The starting design was a 123-residue nanobody (VHH) that sat against a helix, the following loop and the C-terminal tail of its target, a DUF1878 domain-containing protein from Priestia koreensis.

Target sequence: MEPLEARVRRLEYYIELALDANGVHKKPFFEMVIQHELEKEEVAAIYKLCEEVYERYVQQKKEGLVNYMPLLTHFVGMLNIKLPPHQTIQALWEQGMYTDLMKELFMLSSQVRG

Starting nanobody: QVQLVESGGGLVQAGGSLRLSCTASGRSFRILRMAWFRQAPGKERDRVSAINVITGSTWYHDSVKGRFTISRDNAKNTVYLQMNSLKPEDTAVYYCAAIVLILDGTPYIQEYWGQGTQVTVSS

The predicted pose of the binder on its target:
Amino acid sequence: MEPLEARVRRLEYYIELALDANGVHKKPFFEMVIQHELEKEEVAAIYKLCEEVYERYVQQKKEGLVNYMPLLTHFVGMLNIKLPPHQTIQALWEQGMYTDLMKELFMLSSQVRG
Amino acid sequence: QVQLVESGGGLVQAGGSLRLSCTASGRSFRILRMAWFRQAPGKERDRVSAINVITGSTWYHDSVKGRFTISRDNAKNTVYLQMNSLKPEDTAVYYCAAIVLILDGTPYIQEYWGQGTQVTVSS
């Protein structure tokens, strides 16, 4: 029977190999998830937040309203505290997630880098 | 506009404690997030701890977990950093930063920084 510590070390090595093979820098949001040690449930909550904001974005755009500051405010106010808002928006945009929304939020968020 | 005023820095012996405060003042605003950063000479500025003022969630850099505690007093627009078991490597200028919702006019969010407070831990 394999000791738990040995199994963890082997899995850590496999993860290093997988990151090298896939070029993790091309997946900047996943890189942030790893770097900031987010749990699976925390990532699911981030996706739920993104979906909520995206639904409001689509509706607002359909109505011709172009002021997206309230969406940024909500995103920043609800985003997991482990993640810095501007860098997270950039990572989501660069990874191709919610791209049109994240582009708008990125432009607005240049003044909130903490 | 909003101003952040830091206090509580100083000189302390290793193993000692300090409590930093950061108070926001201004007109028609709400704090969304507040964070403490530190910068030692010749080093980059590092994020030490953060608090989501809306939800109460907190975060700590691994180097300070278990020793530092961030807390808030929303009635005073103040965030605290209780620093215990201080080490010489904690020596730095500590800055508070806040992401703030400005409500005077059309609402918008803005980042503000304090001027920093020196913390020196002697061995």

In CDR1, Arg33 hydrogen-bonded to the target backbone at Val76, Leu79, Asn80 and Leu83. CDR2 surrounded target Ile81 with Ala50, Asn52, Ser57 and Trp59. In CDR3, Ile99 and Ile109 covered a largely nonpolar patch around target Val76 and Val112, while Glu111 hydrogen-bonded to the backbone of target Arg113 and Gly114.

All structures and binding effects here were computed, not measured. Numbering is sequential along each chain rather than by an antibody scheme, and residues belong to the nanobody unless marked as the target's.

## Trial 1: Glu111Asn

Glu111Asn scored far below the starting design. Glutamate had packed against the target's tail and bonded to its backbone, whereas asparagine made no lasting contact. The shorter, neutral side chain probably could not reach the same backbone groups.

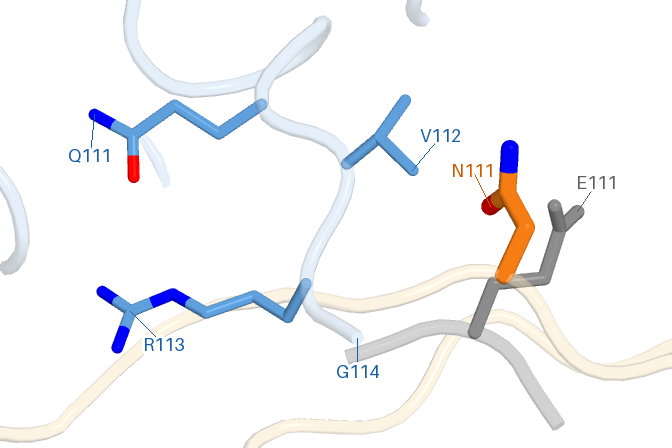
Glu111Asn beside target Val112, Arg113 and Gly114, with the old side chain gray, the new one orange and target residues blue. Dashes in these pictures mark polar contacts in a single prediction; the text counts only contacts that most of the models share.

## Trial 2: Arg33Thr/Ile51Leu

Arg33Thr/Ile51Leu was predicted to be very harmful. The nanobody could no longer be placed reliably. Ile51 had only grazed target Ile81, so losing arginine's long reach and hydrogen-bond donors was the likelier cause, though the pair did not isolate it.

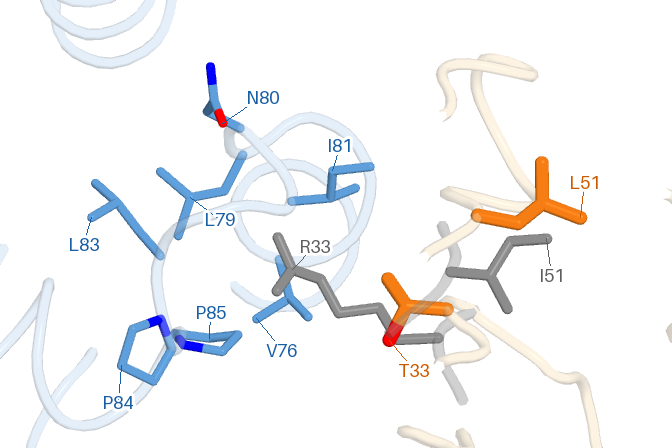
Arg33Thr/Ile51Leu with target Val76 and residues around Ile81.

## Trial 3: Trp59Leu/Gln110Asp

The predicted effect of Trp59Leu/Gln110Asp was positive, and this variant became the parent sequence. Leucine kept tryptophan's packing against target Ile81 and Lys82 with less bulk, while position 110 stayed peripheral. Elsewhere, Leu32 met target Val76, Thr55 met target Met78, and Asp62 no longer lay near the like-charged target Glu37. A subtle reseating may have helped, but neither substitution could be credited alone.

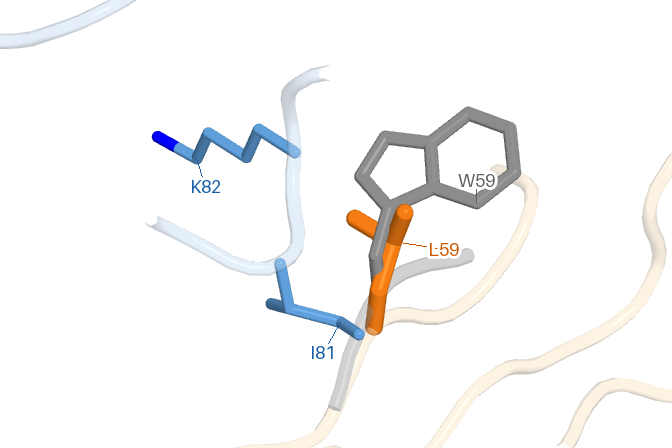
Trp59Leu beside target Ile81 and Lys82.

## Trial 4: Ile51Lys/Asn52Val/Ser57Val

Ile51Lys/Asn52Val/Ser57Val was computed to be strongly unfavorable. Both valines touched target Ile81, but the nonpolar Val52 could not replace asparagine's hydrogen bond to the backbone of target Gly77. Lysine at the usually inward-facing position 51 may also have disturbed CDR2.

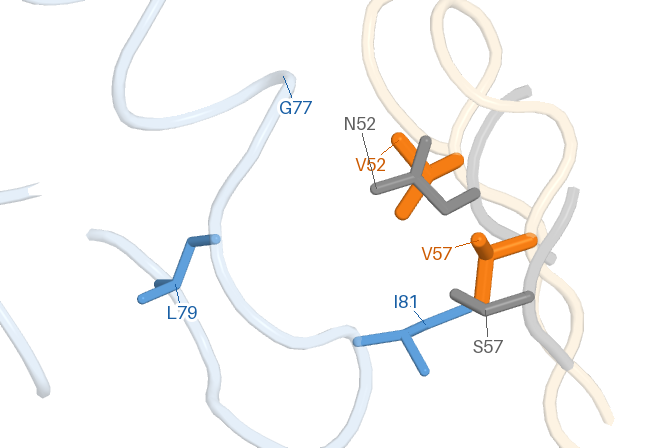
Asn52Val/Ser57Val with target Gly77, Leu79 and Ile81.

## Trial 5: Leu32Gly/Ile54Trp/Pro107Val

Leu32Gly/Ile54Trp/Pro107Val scored far below the parent sequence. Trp54 spread from target Gly77 onto Thr73 and Met78, and Val107 met target Met69. However, Gly32 gave up target Val76, the nanobody shifted, and Ile99 and Ile109 lost contacts. The new packing apparently did not compensate.

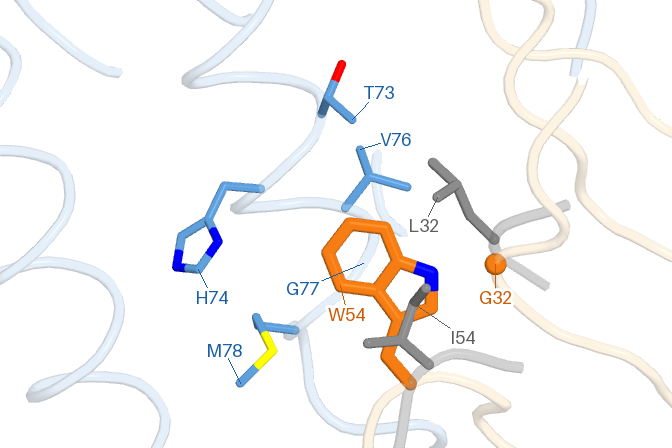
Leu32Gly/Ile54Trp with target Thr73, Val76, Gly77 and Met78.

## Trial 6: Leu59Phe/Asp110Thr

Leu59Phe/Asp110Thr was predicted to be harmless but offered no gain, and was not kept. Phenylalanine retained target Ile81 but not Lys82, and position 110 remained marginal. Arg47 regained a bond to the backbone of target Ile81, perhaps offset by Asp62 approaching target Glu37 again.

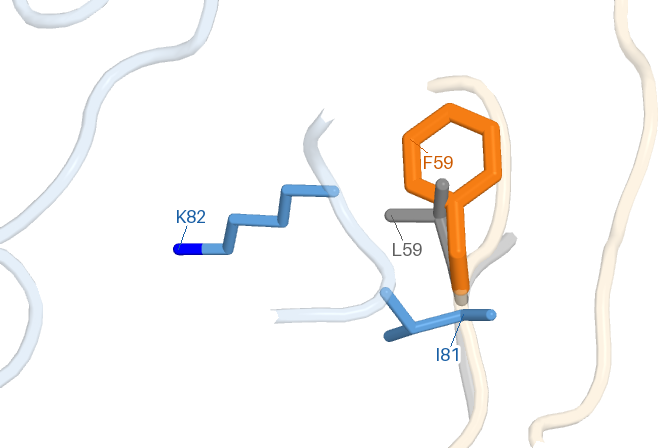
Leu59Phe beside target Ile81 and Lys82.

## Trial 7: Ile99Thr/Leu101Val

For Ile99Thr/Leu101Val, the predicted effect was negative. The smaller, more polar threonine lost isoleucine's packing against target Pro85 and Val112, and Ile109 and Glu111 also lost contacts. Position 101 skimmed target Thr73 either way, making position 99 the likelier cause.

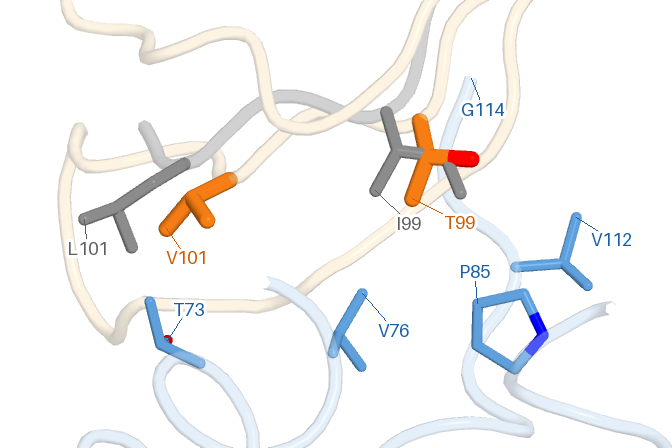
Ile99Thr/Leu101Val with target Thr73, Val76, Pro85 and Val112.

## Trial 8: Ala50Tyr/Ser57Leu/Ile99Thr

Ala50Tyr/Ser57Leu/Ile99Thr was computed to be highly unfavorable, and no dependable binding geometry emerged. The small Ala50 and Ser57 had fitted against target Ile81, so larger replacements may have crowded it, compounding the loss of Ile99.

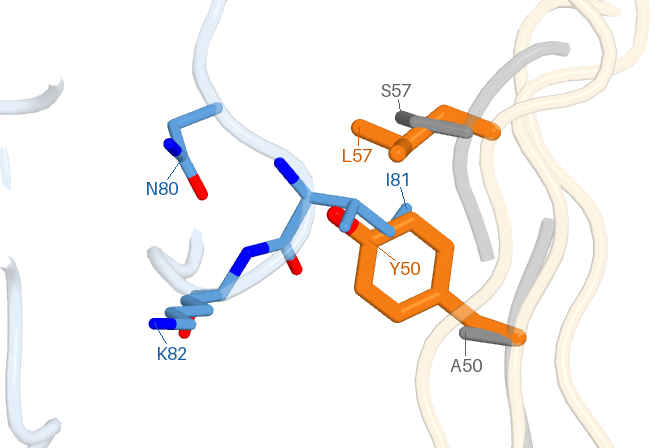
Ala50Tyr/Ser57Leu laid onto the parent's pose, with target Asn80, Ile81 and Lys82.

## Trial 9: Arg33Lys/Glu111Leu

Arg33Lys/Glu111Leu had a strongly negative predicted effect. The placement became uncertain once both backbone-binding side chains were replaced. Lysine keeps the charge but lacks arginine's broad array of donors, and leucine's side chain cannot hydrogen-bond, so either could have contributed.

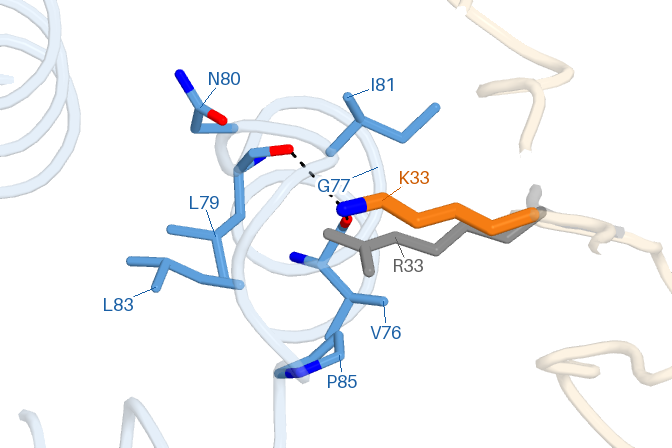
Arg33Lys with target Leu79, Asn80, Ile81 and Leu83.

## Trial 10: Ile51Ser/Thr58Gly

Ile51Ser/Thr58Gly scored far below the parent sequence. Both positions only brushed target Ile81 before and after, so their own contacts did not explain this. Asn52 gained contacts, but Ile99 lost target Val112 and Glu111 lost its bonds to the tail, suggesting an indirect effect.

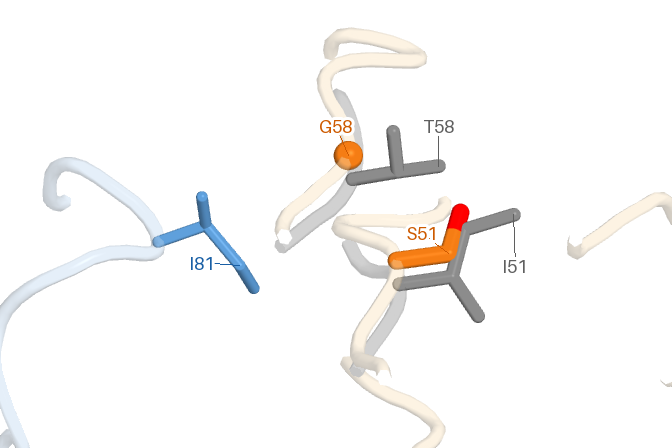
Ile51Ser/Thr58Gly near target Ile81.

## Trial 11: Arg33Trp/Glu111Val

Arg33Trp/Glu111Val was predicted to be severely harmful, leaving no trustworthy model of the complex. A rigid indole probably could not reproduce arginine's bonds to the target loop, and valine had no polar group to offer the tail.

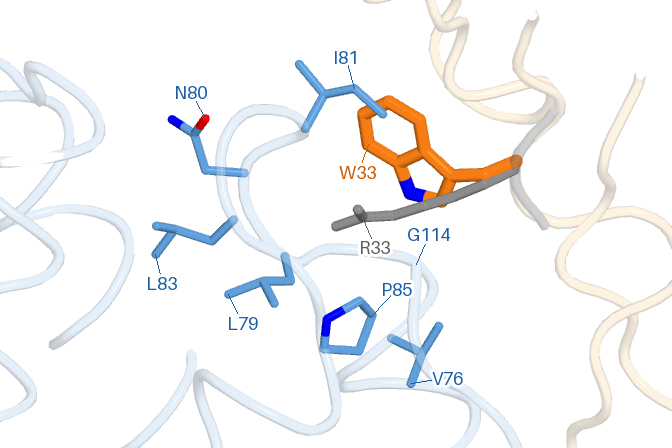
Arg33Trp laid onto the parent's pose, with target Leu79, Asn80 and Leu83.

## Trial 12: Arg33Gly/Ile51Tyr/Ser57Tyr

The predicted effect of Arg33Gly/Ile51Tyr/Ser57Tyr was sharply negative. The nanobody found no well-defined position. Glycine removed the side chain that had held the target loop, and the tyrosines may have overfilled the space in and around CDR2.

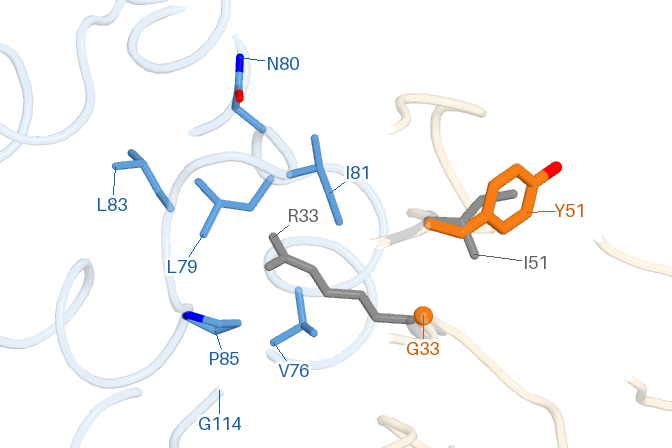
Arg33Gly/Ile51Tyr laid onto the parent's pose, with target Leu79, Ile81 and Leu83.

## Trial 13: Arg33Tyr

Arg33Tyr alone scored far below the parent sequence. Changing just this residue left the complex poorly defined, the clearest evidence that arginine mattered. Tyrosine's single hydroxyl presumably could not bridge the backbone of target Leu79, Asn80 and Leu83.

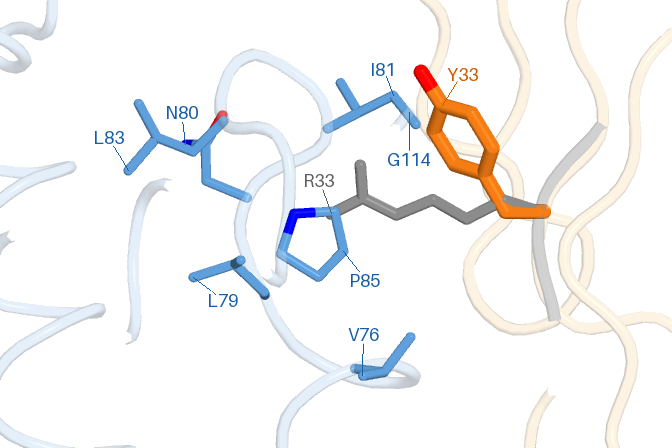
Arg33Tyr laid onto the parent's pose, with target Leu79, Asn80 and Leu83.

## Trial 14: Asn52Gln

Asn52Gln was predicted to be helpful and was carried forward. Asparagine had bonded to the backbone of target Gly77. Glutamine kept that bond, added others to the backbone of target Val76 and Leu79, and packed against target Gly77 and Ile81. One extra methylene apparently brought the same amide group within better reach of the helix end.

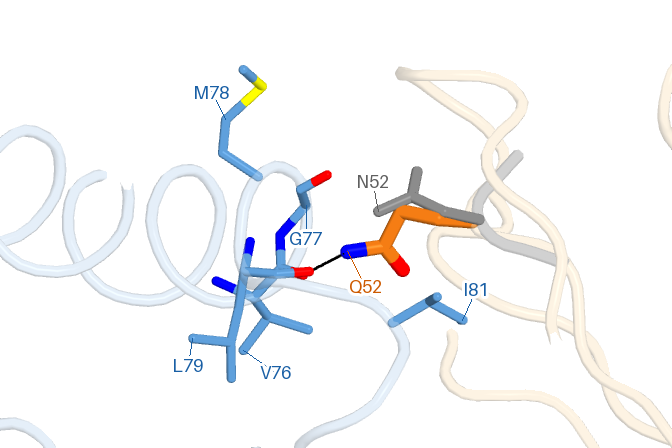
Asn52Gln with target Val76, Gly77, Leu79 and Ile81.

## Trial 15: Leu32Val/Leu59Gly/Glu111Val

Leu32Val/Leu59Gly/Glu111Val was computed to be very unfavorable, with no reliable docking arrangement. It shortened a side chain lying against target Thr73 and Val76, removed one covering target Ile81 and Lys82, and took away the carboxylate holding the tail. These effects could not be separated.

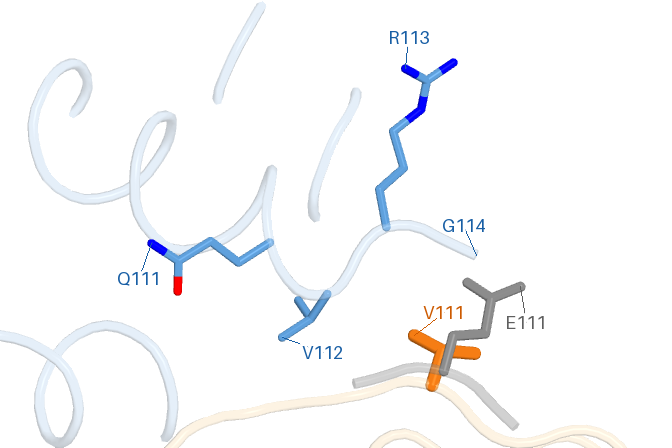
Glu111Val beside target Val112, Arg113 and Gly114.

## Trial 16: Leu101Val

Leu101Val scored about level with the parent sequence and was not retained. Valine rested against target Thr73, which leucine had only skimmed, without evident benefit. This tolerance further implicated Ile99Thr in trial 7.

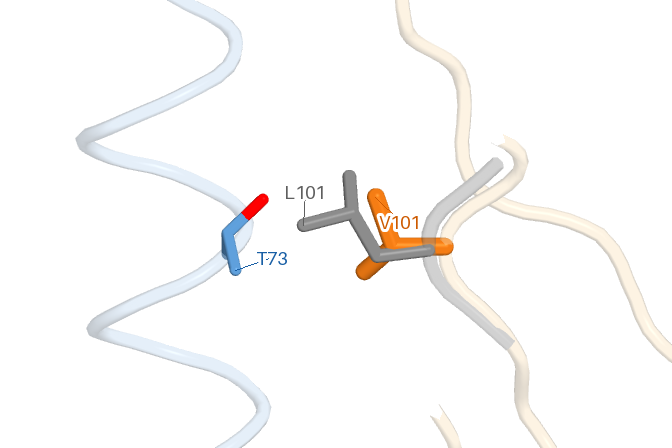
Leu101Val beside target Thr73.

## Trial 17: Met34Ser/Ile51Leu/Ile109Met

Met34Ser/Ile51Leu/Ile109Met scored above the parent sequence and replaced it. Met109 kept isoleucine's contacts with target Met69, Leu72, Thr73 and Val112 and added target Val76, while Leu101 gained target Met69. Ser34 made no lasting contact and Leu51 remained marginal. A better fit of flexible methionine along the helix was plausible, though no variant isolated it.

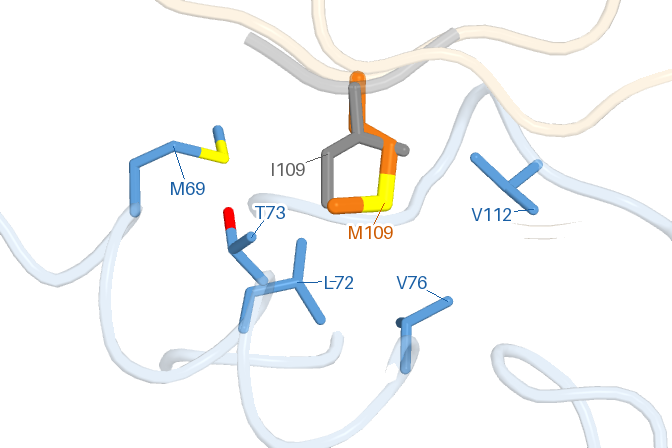
Ile109Met with target Met69, Leu72, Thr73, Val76 and Val112.

## Trial 18: Ile99Leu/Asp110Asn

Ile99Leu/Asp110Asn was predicted to be harmful. Although similarly hydrophobic, leucine lost the close packing against target Pro85 and Val112, suggesting that isoleucine's branching mattered. Asn110 lost its light touch on the tail, and Leu32, Met109 and Glu111 also shed contacts.

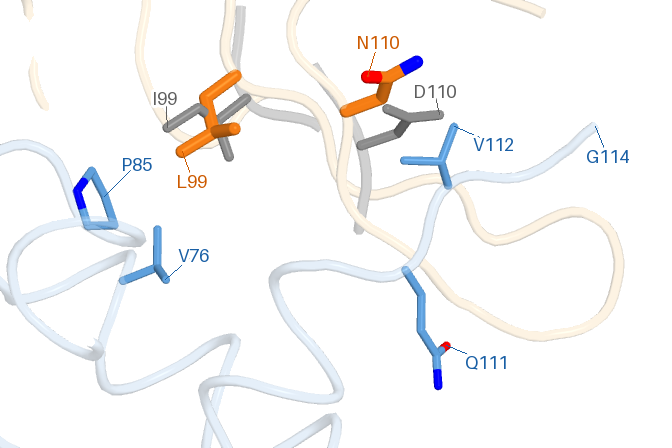
Ile99Leu/Asp110Asn with target Val76, Pro85, Gln111 and Val112.

## Trial 19: Thr55Ile/Thr58Asp

Thr55Ile/Thr58Asp had a large negative predicted effect. Local contacts gave no explanation, since position 55 still lay against target Met78 and position 58 still grazed target Ile81. As in trial 10, which also replaced Thr58, Glu111 lost its bonds to the tail.

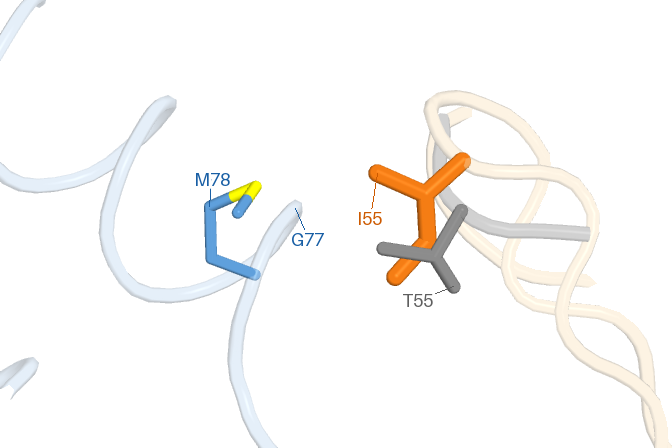
Thr55Ile beside target Gly77 and Met78.

## The final design

The best design came from trial 17. It carried Met34Ser/Ile51Leu/Asn52Gln/Trp59Leu/Ile109Met/Gln110Asp and scored far above the start, with a confidently predicted interface.

Final nanobody: QVQLVESGGGLVQAGGSLRLSCTASGRSFRILRSAWFRQAPGKERDRVSALQVITGSTLYHDSVKGRFTISRDNAKNTVYLQMNSLKPEDTAVYYCAAIVLILDGTPYMDEYWGQGTQVTVSS

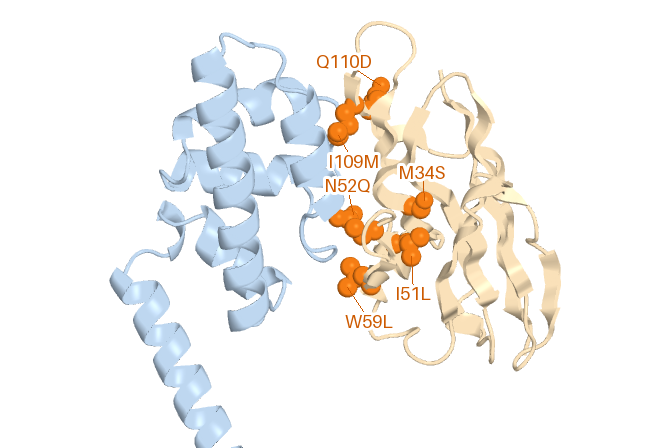
The final complex, with the target pale blue, the nanobody pale orange and side chains that differ from the start as orange spheres.

## What this target wants

The predictions favored long polar side chains that reached exposed target backbone: arginine at 33 for the loop, glutamine at 52 for the helix end and glutamate at 111 for the tail. Around these they favored fitted hydrophobic packing, with Ile99 against target Pro85 and Val112, and Leu32 and Met109 along the helix. The best design enclosed target Ile81 with small residues at 50 and 57 and leucine at 59.

The clearest things to avoid were replacing Arg33 or Glu111. Combined substitutions also argued, less directly, against bulk at 50 and 57, threonine or leucine at 99, drastic changes at 51 and replacing Thr58.